The binder covers a patch of bacterial large ribosomal subunit protein uL24 made mostly of strands, where leucines and valines lie among many arginines, with a short acidic stretch at one edge. Every effect on binding described here comes from a computer's assessment of a predicted interface, and neither structures nor outcomes have been measured.

The target sequence: MSNMKLKKGDIVMVIAGKEKGKTAKIVRVLRDENRVLLDGLNLVKRHRRADRQGKKGQIVDLPQPLHASNVMIVDPKSGKPSRIKITRGKDGARERVAVKSGEKIK

The starting design, a 79-residue minibinder of four helices: GEEDERILDEFAKRLEEILWEADDDDDLRRLIREVFEEFVGRAPRLRERIKEAIREFVDFYPPMLSRAIREVFEEIRRR

Predicted structure:
Amino acid sequence: MSNMKLKKGDIVMVIAGKEKGKTAKIVRVLRDENRVLLDGLNLVKRHRRADRQGKKGQIVDLPQPLHASNVMIVDPKSGKPSRIKITRGKDGARERVAVKSGEKIK
Amino acid sequence: GEEDERILDEFAKRLEEILWEADDDDDLRRLIREVFEEFVGRAPRLRERIKEAIREFVDFYPPMLSRAIREVFEEIRRR
Repeated sequence: MSNMKLKKGDIVMVIAGKEKGKTAKIVRVLRDENRVLLDGLNLVKRHRRADRQGKKGQIVDLPQPLHASNVMIVDPKSGKPSRIKITRGKDGARERVAVKSGEKIK
Repeated sequence: GEEDERILDEFAKRLEEILWEADDDDDLRRLIREVFEEFVGRAPRLRERIKEAIREFVDFYPPMLSRAIREVFEEIRRR
């Protein structure tokens, strides 16, 4: 079981590889593989065949997963990449906090 | 007939929607099973065609699917 603290909707920065320095929103978390899908990054082209209704075939861009170690959350206060810490809120509920600023991540 | 094709198109659209709406693999697994059962319940006569639509979906989206999700589709194909 991975120790994934990232969630759909998080804004992250790619910190290694071809897309380094770019930011994107997480579309989905692949927890079993410790990977994430990012909106608009790490794309491959796929040819969609014409379907049974006669729609034309088309080329679409699909995101490929990235390993979670290659991204970091973007601190909502500073705008810079940060690690995530789990804390307890007033009601005892778990909260995610950007370590760099202490700012809560929704 | 025409109603059958409409139902199959709705199914394919629903799979595509949950692919983008699911929060994680656990959520996606649950939603895939729910959509399959919903549509087979609505049109039991289309069970095998619904399974074929699943195969087409899996063939198109491999970059976005984890191994666990592909296993759910294989499970469904055997039902």

Each variant carries one or more swaps in the binder and is compared with the working design, the best one so far.

Problem. Binder Arg29, in the second helix, forms a salt bridge with target Asp32. What does arginine 29 to lysine do?

Solution. Predicted affinity is higher, and Lys29 joins the working design. The bridge survives, while binder Asp25 no longer sits close to target Asp32, which may ease repulsion between the two acids.

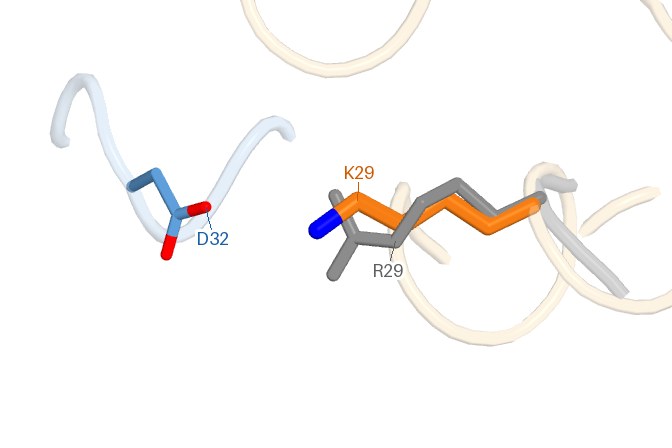
Arginine 29 to lysine beside target Asp32, with the old side chain gray, the new one orange and target residues blue. Only one of the repeated predictions is pictured each time, with dashes for its possible hydrogen bonds; some don't hold up in repeat predictions, and the text doesn't count them.

Problem. Binder Leu19, Leu28 and Met64 all meet target Arg28. Met64 also rests on target Leu37, Leu62 and Pro63, and binder Ser66 on target Leu30 and Glu33. What follows from leucine 19 to tyrosine, leucine 28 to glutamine, methionine 64 to glutamine and serine 66 to asparagine?

Solution. The calculation strongly disfavors this variant and cannot place it reliably. Polar amides may suit those greasy contacts poorly, though no single swap can be blamed.

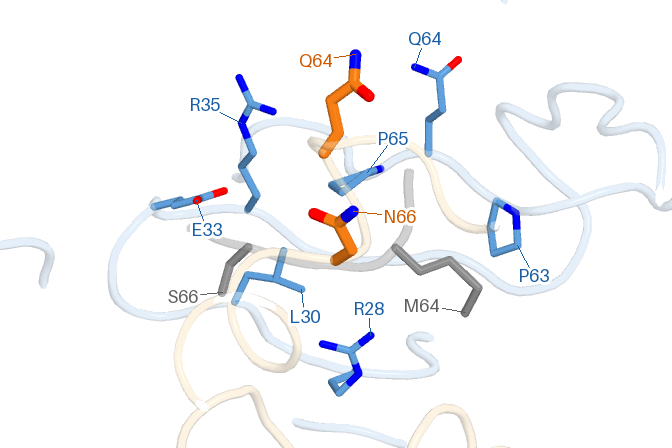
Methionine 64 to glutamine and serine 66 to asparagine, overlaid on the earlier pose near target Arg28, Leu30, Glu33 and Pro63.

Problem. Binder Leu19, in the first helix, has a backbone-mediated hydrogen bond with target Arg28. How does leucine 19 to valine fare alone?

Solution. Predicted binding is weaker, and the pose becomes uncertain. The known contact does not explain why.

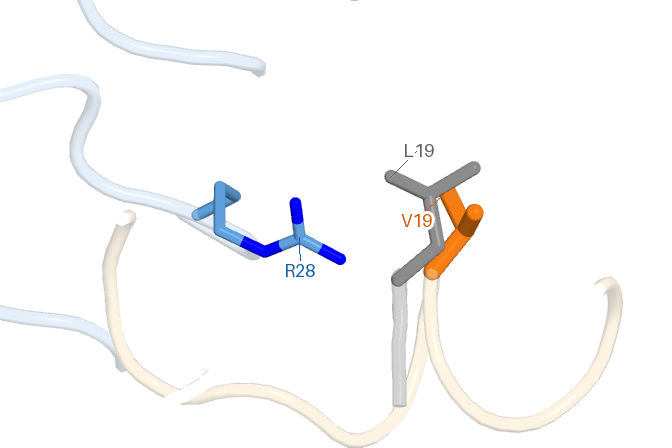
Leucine 19 to valine beside target Arg28.

Problem. Binder Ser66, in a loop, lies against target Leu30 and Glu33. What about serine 66 to alanine?

Solution. The swap is predicted to destabilize the complex greatly, leaving no dependable arrangement. Only a hydroxyl is removed, so that group may help shape the loop.

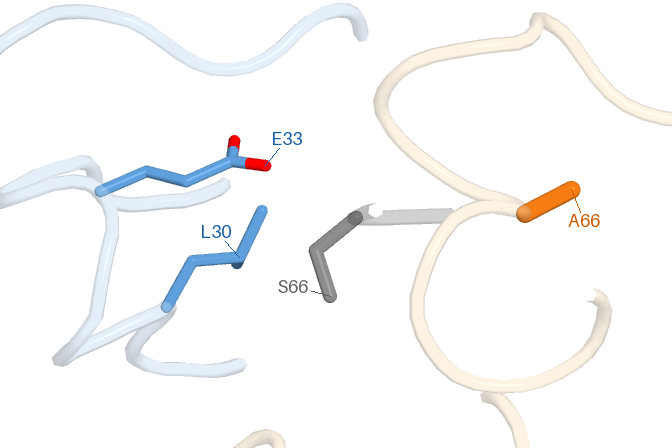
Serine 66 to alanine, overlaid on the earlier pose near target Leu30 and Glu33.

Problem. Binder Ala53, in the third helix, has no lasting contact with the target. Does alanine 53 to valine matter?

Solution. Predicted affinity is far lower, and the binder's position is unresolved. Contacts offer no explanation, but a branched side chain may crowd the helical bundle.

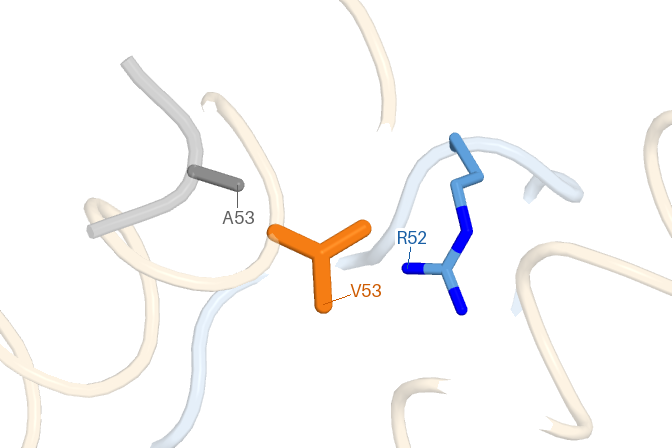
Alanine 53 to valine near target Arg52.

Problem. Binder Glu16 grazes target Arg48, Glu21 has a backbone-mediated hydrogen bond with target Lys8, Leu28 leans on target Arg28, and Glu56 has no regular partner. What comes of glutamate 16 to aspartate, glutamate 21 to histidine, leucine 28 to isoleucine and glutamate 56 to glutamine?

Solution. The set is predicted to be deleterious, with no trustworthy pose. Removing negative charge opposite a basic surface may contribute.

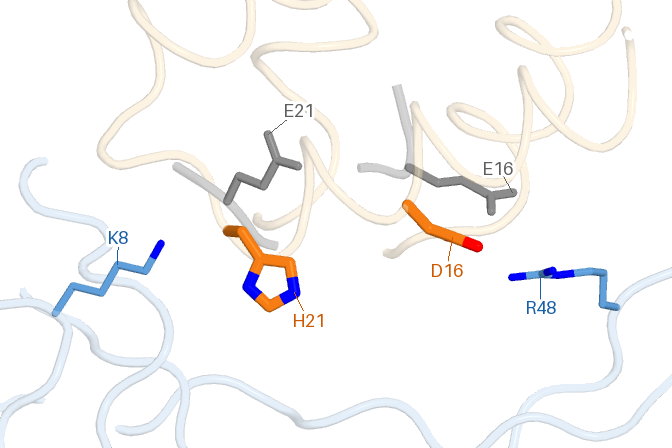
Glutamate 21 to histidine and glutamate 16 to aspartate, with target Lys8 and Arg48.

Problem. In the binder's first loop, Asp23 touches target Lys8 and pairs backbones with target Val29, while Asp24 forms a salt bridge with target Arg31. Binder Asp59 has a backbone-mediated hydrogen bond with target Arg46. What if we combine glutamate 16 to aspartate, aspartate 23 to glutamate, aspartate 24 to phenylalanine and aspartate 59 to serine?

Solution. Predicted binding is weaker, and the docking is unclear. Phenylalanine cannot form the salt bridge, which is one possible cause among several.

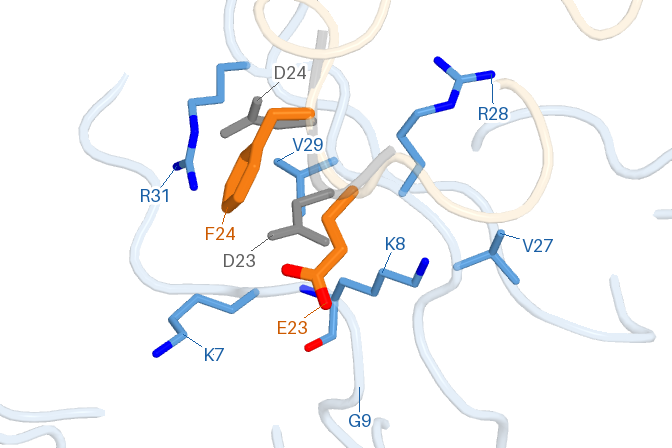
Aspartate 24 to phenylalanine and aspartate 23 to glutamate, overlaid on the earlier pose near target Lys8, Val29 and Arg31.

Problem. Following that loop, binder Asp25 forms a salt bridge with target Arg28 and backbone hydrogen bonding with target Val29. Met64 covers the hydrophobic patch around target Leu37. How do aspartate 23 to phenylalanine, aspartate 24 to tryptophan, aspartate 25 to isoleucine and methionine 64 to valine fare?

Solution. Predicted affinity drops steeply, and no clear binding mode emerges. Bulky nonpolar groups probably make poor partners for the target's arginines, and valine lacks methionine's reach.

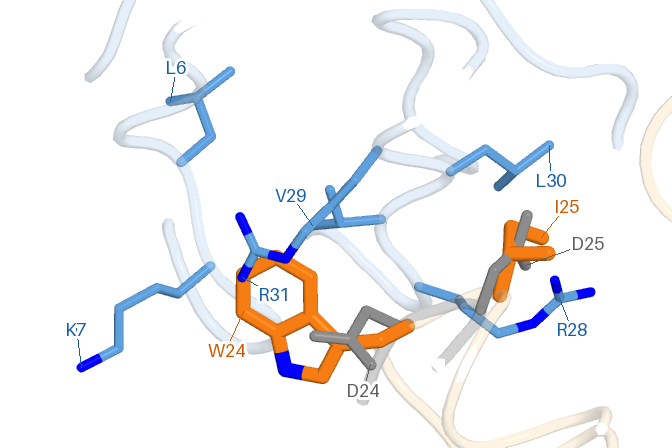
Aspartate 24 to tryptophan and aspartate 25 to isoleucine, overlaid on the earlier pose near target Arg28, Val29 and Arg31.

Problem. Binder Val58, in the third helix, makes no consistent target contact. What does valine 58 to alanine do?

Solution. It is predicted to be highly deleterious, and the placement is doubtful. Valine may support the binder's own fold, something the interface contacts cannot show.

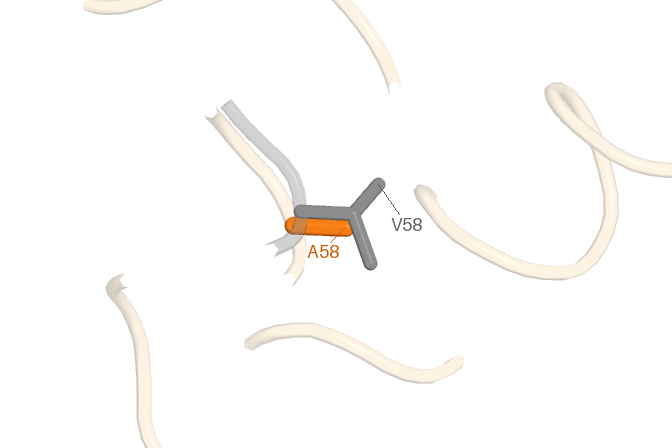
Valine 58 to alanine, with no target residue near enough to draw.

Problem. Binder Ile18 has no stable target partner, Leu19 meets target Arg28, Asp23 meets target Lys8 and Val29, and Ala68 brushes target Asp32. What results from isoleucine 18 to alanine, leucine 19 to valine, aspartate 23 to alanine and alanine 68 to serine?

Solution. The calculation favors this variant, and all four swaps enter the working design. Val19 and Ala23 keep the earlier contacts, Ser68 hydrogen-bonds to target Asp32, and binder Phe60 and Pro62 gain packing on target His47 and Arg46, respectively. The new hydrogen bond may help, but credit cannot be assigned. Val19 was disfavored alone, so its neighbors appear to matter.

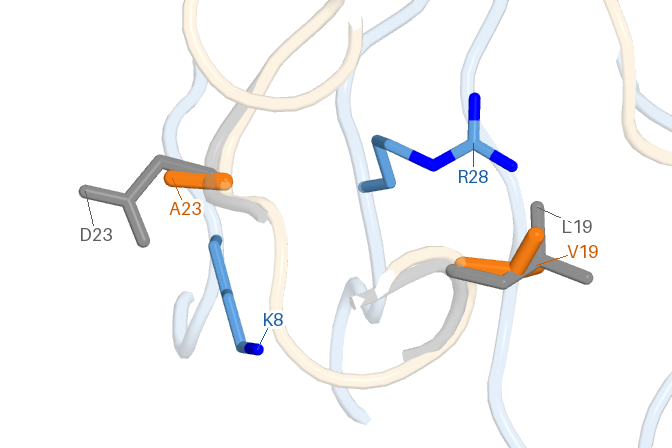
Aspartate 23 to alanine and leucine 19 to valine, with target Lys8 and Arg28.

Problem. Binder Arg6 and Glu21 skim target Gln53 and Lys8, respectively. Asp25 bridges to target Arg28, and Tyr61 hydrogen-bonds to target Arg48. What about arginine 6 to glutamine, glutamate 21 to aspartate, aspartate 25 to glutamate and tyrosine 61 to phenylalanine?

Solution. Predicted binding is much weaker, without a settled pose. Even similar side chains change reach or remove a hydroxyl, and either could matter here.

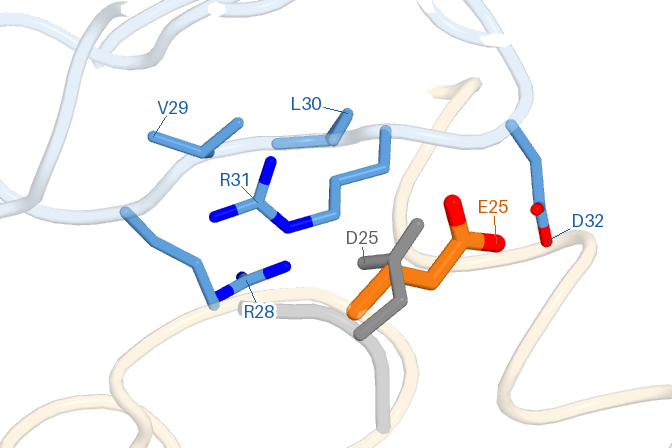
Aspartate 25 to glutamate, overlaid on the earlier pose near target Arg28, Val29 and Asp32.

Problem. Binder Ile76, in the last helix, does not regularly touch the target. What does isoleucine 76 to leucine change?

Solution. The swap is predicted to be neutral and is not kept. Leu76 also stays off the interface. Binder Tyr61 loses its hydrogen bond to target Arg48, suggesting that this bond is dispensable.

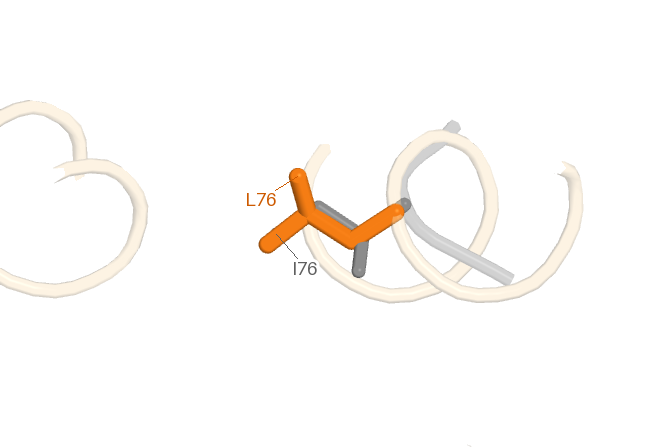
Isoleucine 76 to leucine, with no target residue within drawing range.

Problem. Binder Lys29 now only grazes target Asp32, to which Ser68 hydrogen-bonds. Asp59 meets target Arg46, and Phe60 nestles among target Arg46, His47, Arg48, Val60 and Leu62. What follows from lysine 29 to glutamate, aspartate 59 to arginine, phenylalanine 60 to methionine and serine 68 to histidine?

Solution. Predicted affinity is lower. Arg59 retains the backbone-mediated bond, but Met60 packs only against the target's arginines, Glu29 loses touch with Asp32, and His68 merely brushes it. Thinner packing and the missing hydrogen bond probably share the cost.

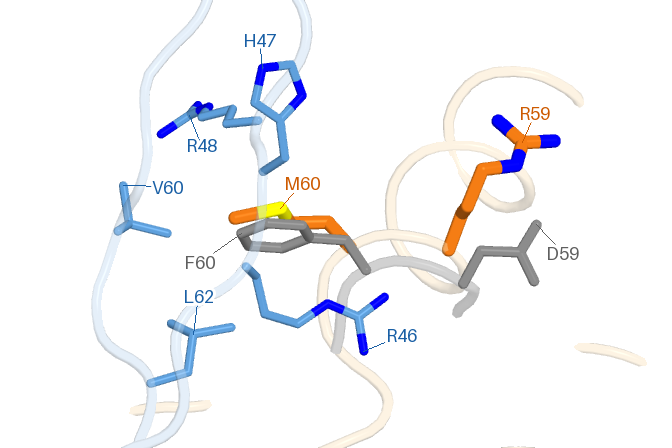
Phenylalanine 60 to methionine and aspartate 59 to arginine, with target Arg46, His47, Arg48, Val60 and Leu62.

Problem. Binder Asp25 and Leu28 both engage target Arg28, while Asp59 and Arg67 have backbone-mediated hydrogen bonds with target Arg46 and Glu33, respectively. How do aspartate 25 to phenylalanine, leucine 28 to valine, aspartate 59 to glutamate and arginine 67 to lysine fare?

Solution. They are predicted to destabilize the complex severely, and its geometry is uncertain. Altering both partners of target Arg28 is a plausible cause.

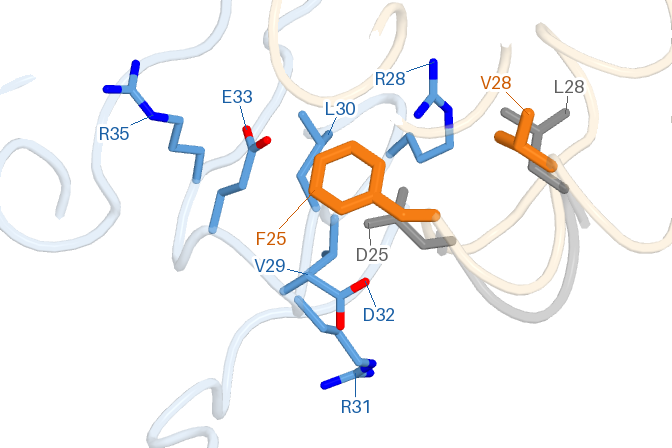
Aspartate 25 to phenylalanine and leucine 28 to valine, overlaid on the earlier pose near target Arg28, Leu30 and Asp32.

Problem. Binder Arg77, near the chain's end, has no persistent target contact. What about arginine 77 to leucine?

Solution. Predicted binding is essentially unchanged, so the working design stands. Leu77 likewise finds no partner. Elsewhere, binder Pro63 gains packing and Glu5 loses its salt bridge to target Arg52, changes that may offset each other.

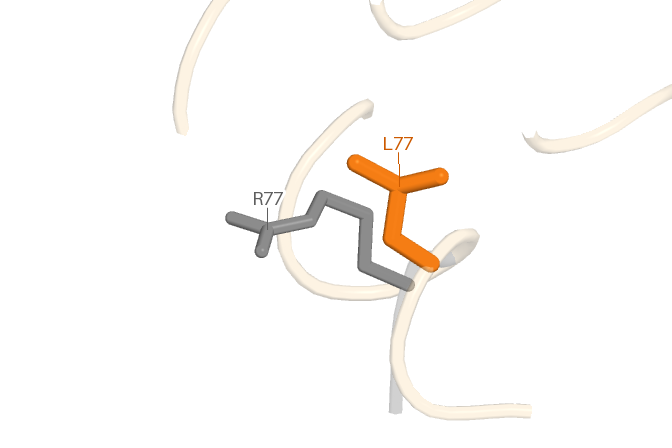
Arginine 77 to leucine, with no target residue close enough to show.

Problem. Binder Leu28, in the second helix, rests against target Arg28. What does leucine 28 to methionine do?

Solution. The calculation disfavors it. Met28 hardly reaches the arginine, and binder Asp25 trades its salt bridge there for hydrogen bonds to the backbone of target Arg31 and Asp32. Binder Trp20 also loses contact with target Lys8 and Val27. Leucine's particular shape seems to hold the arginine in place.

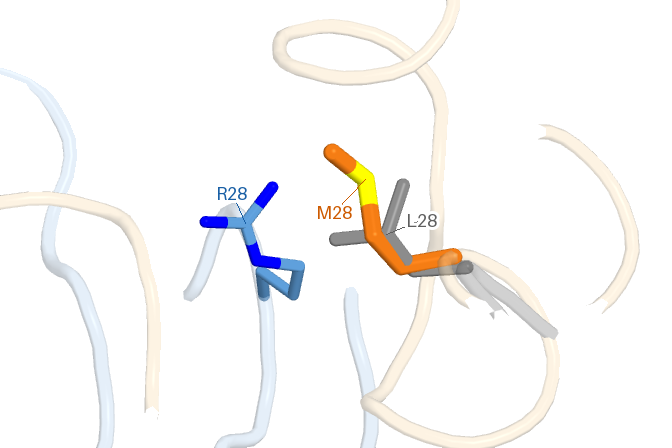
Leucine 28 to methionine beside target Arg28.

Problem. Binder Pro62, in the third helix, lies against target Arg46. What comes of proline 62 to aspartate?

Solution. The swap is predicted to be beneficial and is kept. Asp62 only grazes Arg46, but binder Pro63 now packs on target Val44, Arg46 and Leu62, and like-charge pairings near target Asp32 and Arg52 disappear. That packing also arose in variants that did not improve, so added negative charge near a basic patch may be part of the reason.

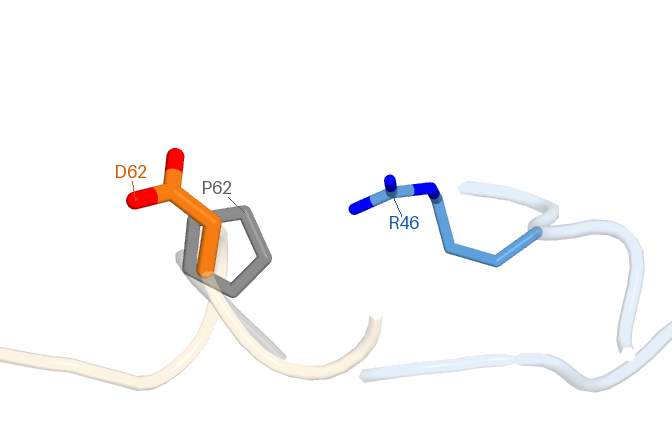
Proline 62 to aspartate beside target Arg46.

This last variant is the best overall, with a confidently modelled interface and much stronger predicted binding than the start. It carries Ala18, Val19, Ala23, Lys29, Asp62 and Ser68.

The final sequence: GEEDERILDEFAKRLEEAVWEAADDDDLKRLIREVFEEFVGRAPRLRERIKEAIREFVDFYDPMLSRSIREVFEEIRRR

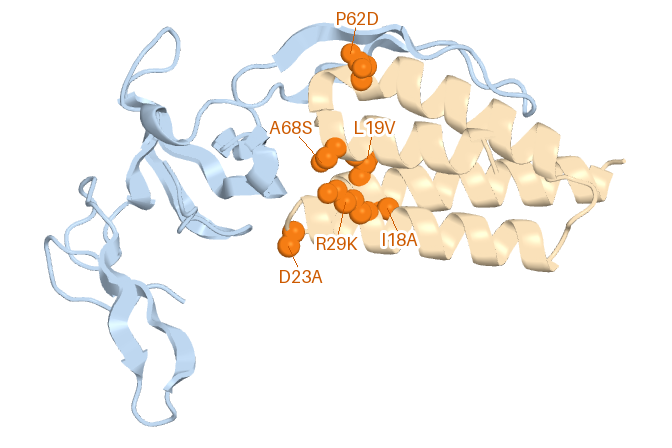
The final complex, with the target pale blue, the binder pale orange and side chains that differ from the start as orange spheres.

For this target, the predictions favor acids facing its arginines: binder Asp25 at Arg28, Asp24 at Arg31, Glu16 at Arg48, Glu5 at Arg52 and Asp62 near Arg46. Binder positions 23 and 25 pair backbones with target Val29, and leucine at 28 supports target Arg28. The hydrophobic center around target Val44, Leu37, Leu62 and Pro63 is covered by binder Trp20, Phe60, Tyr61, Pro63 and Met64. At the target's acidic edge, the calculation favors lysine at binder position 29 and small hydroxyl-bearing side chains at 66 and 68.

The predictions argue against bulky nonpolar groups at binder positions 23 to 25 and against replacing Phe60 or Met64, although that evidence comes from combined swaps. Single swaps argue for keeping Leu28 and Ser66, and also Ala53 and Val58, which appear to matter without steadily touching the target.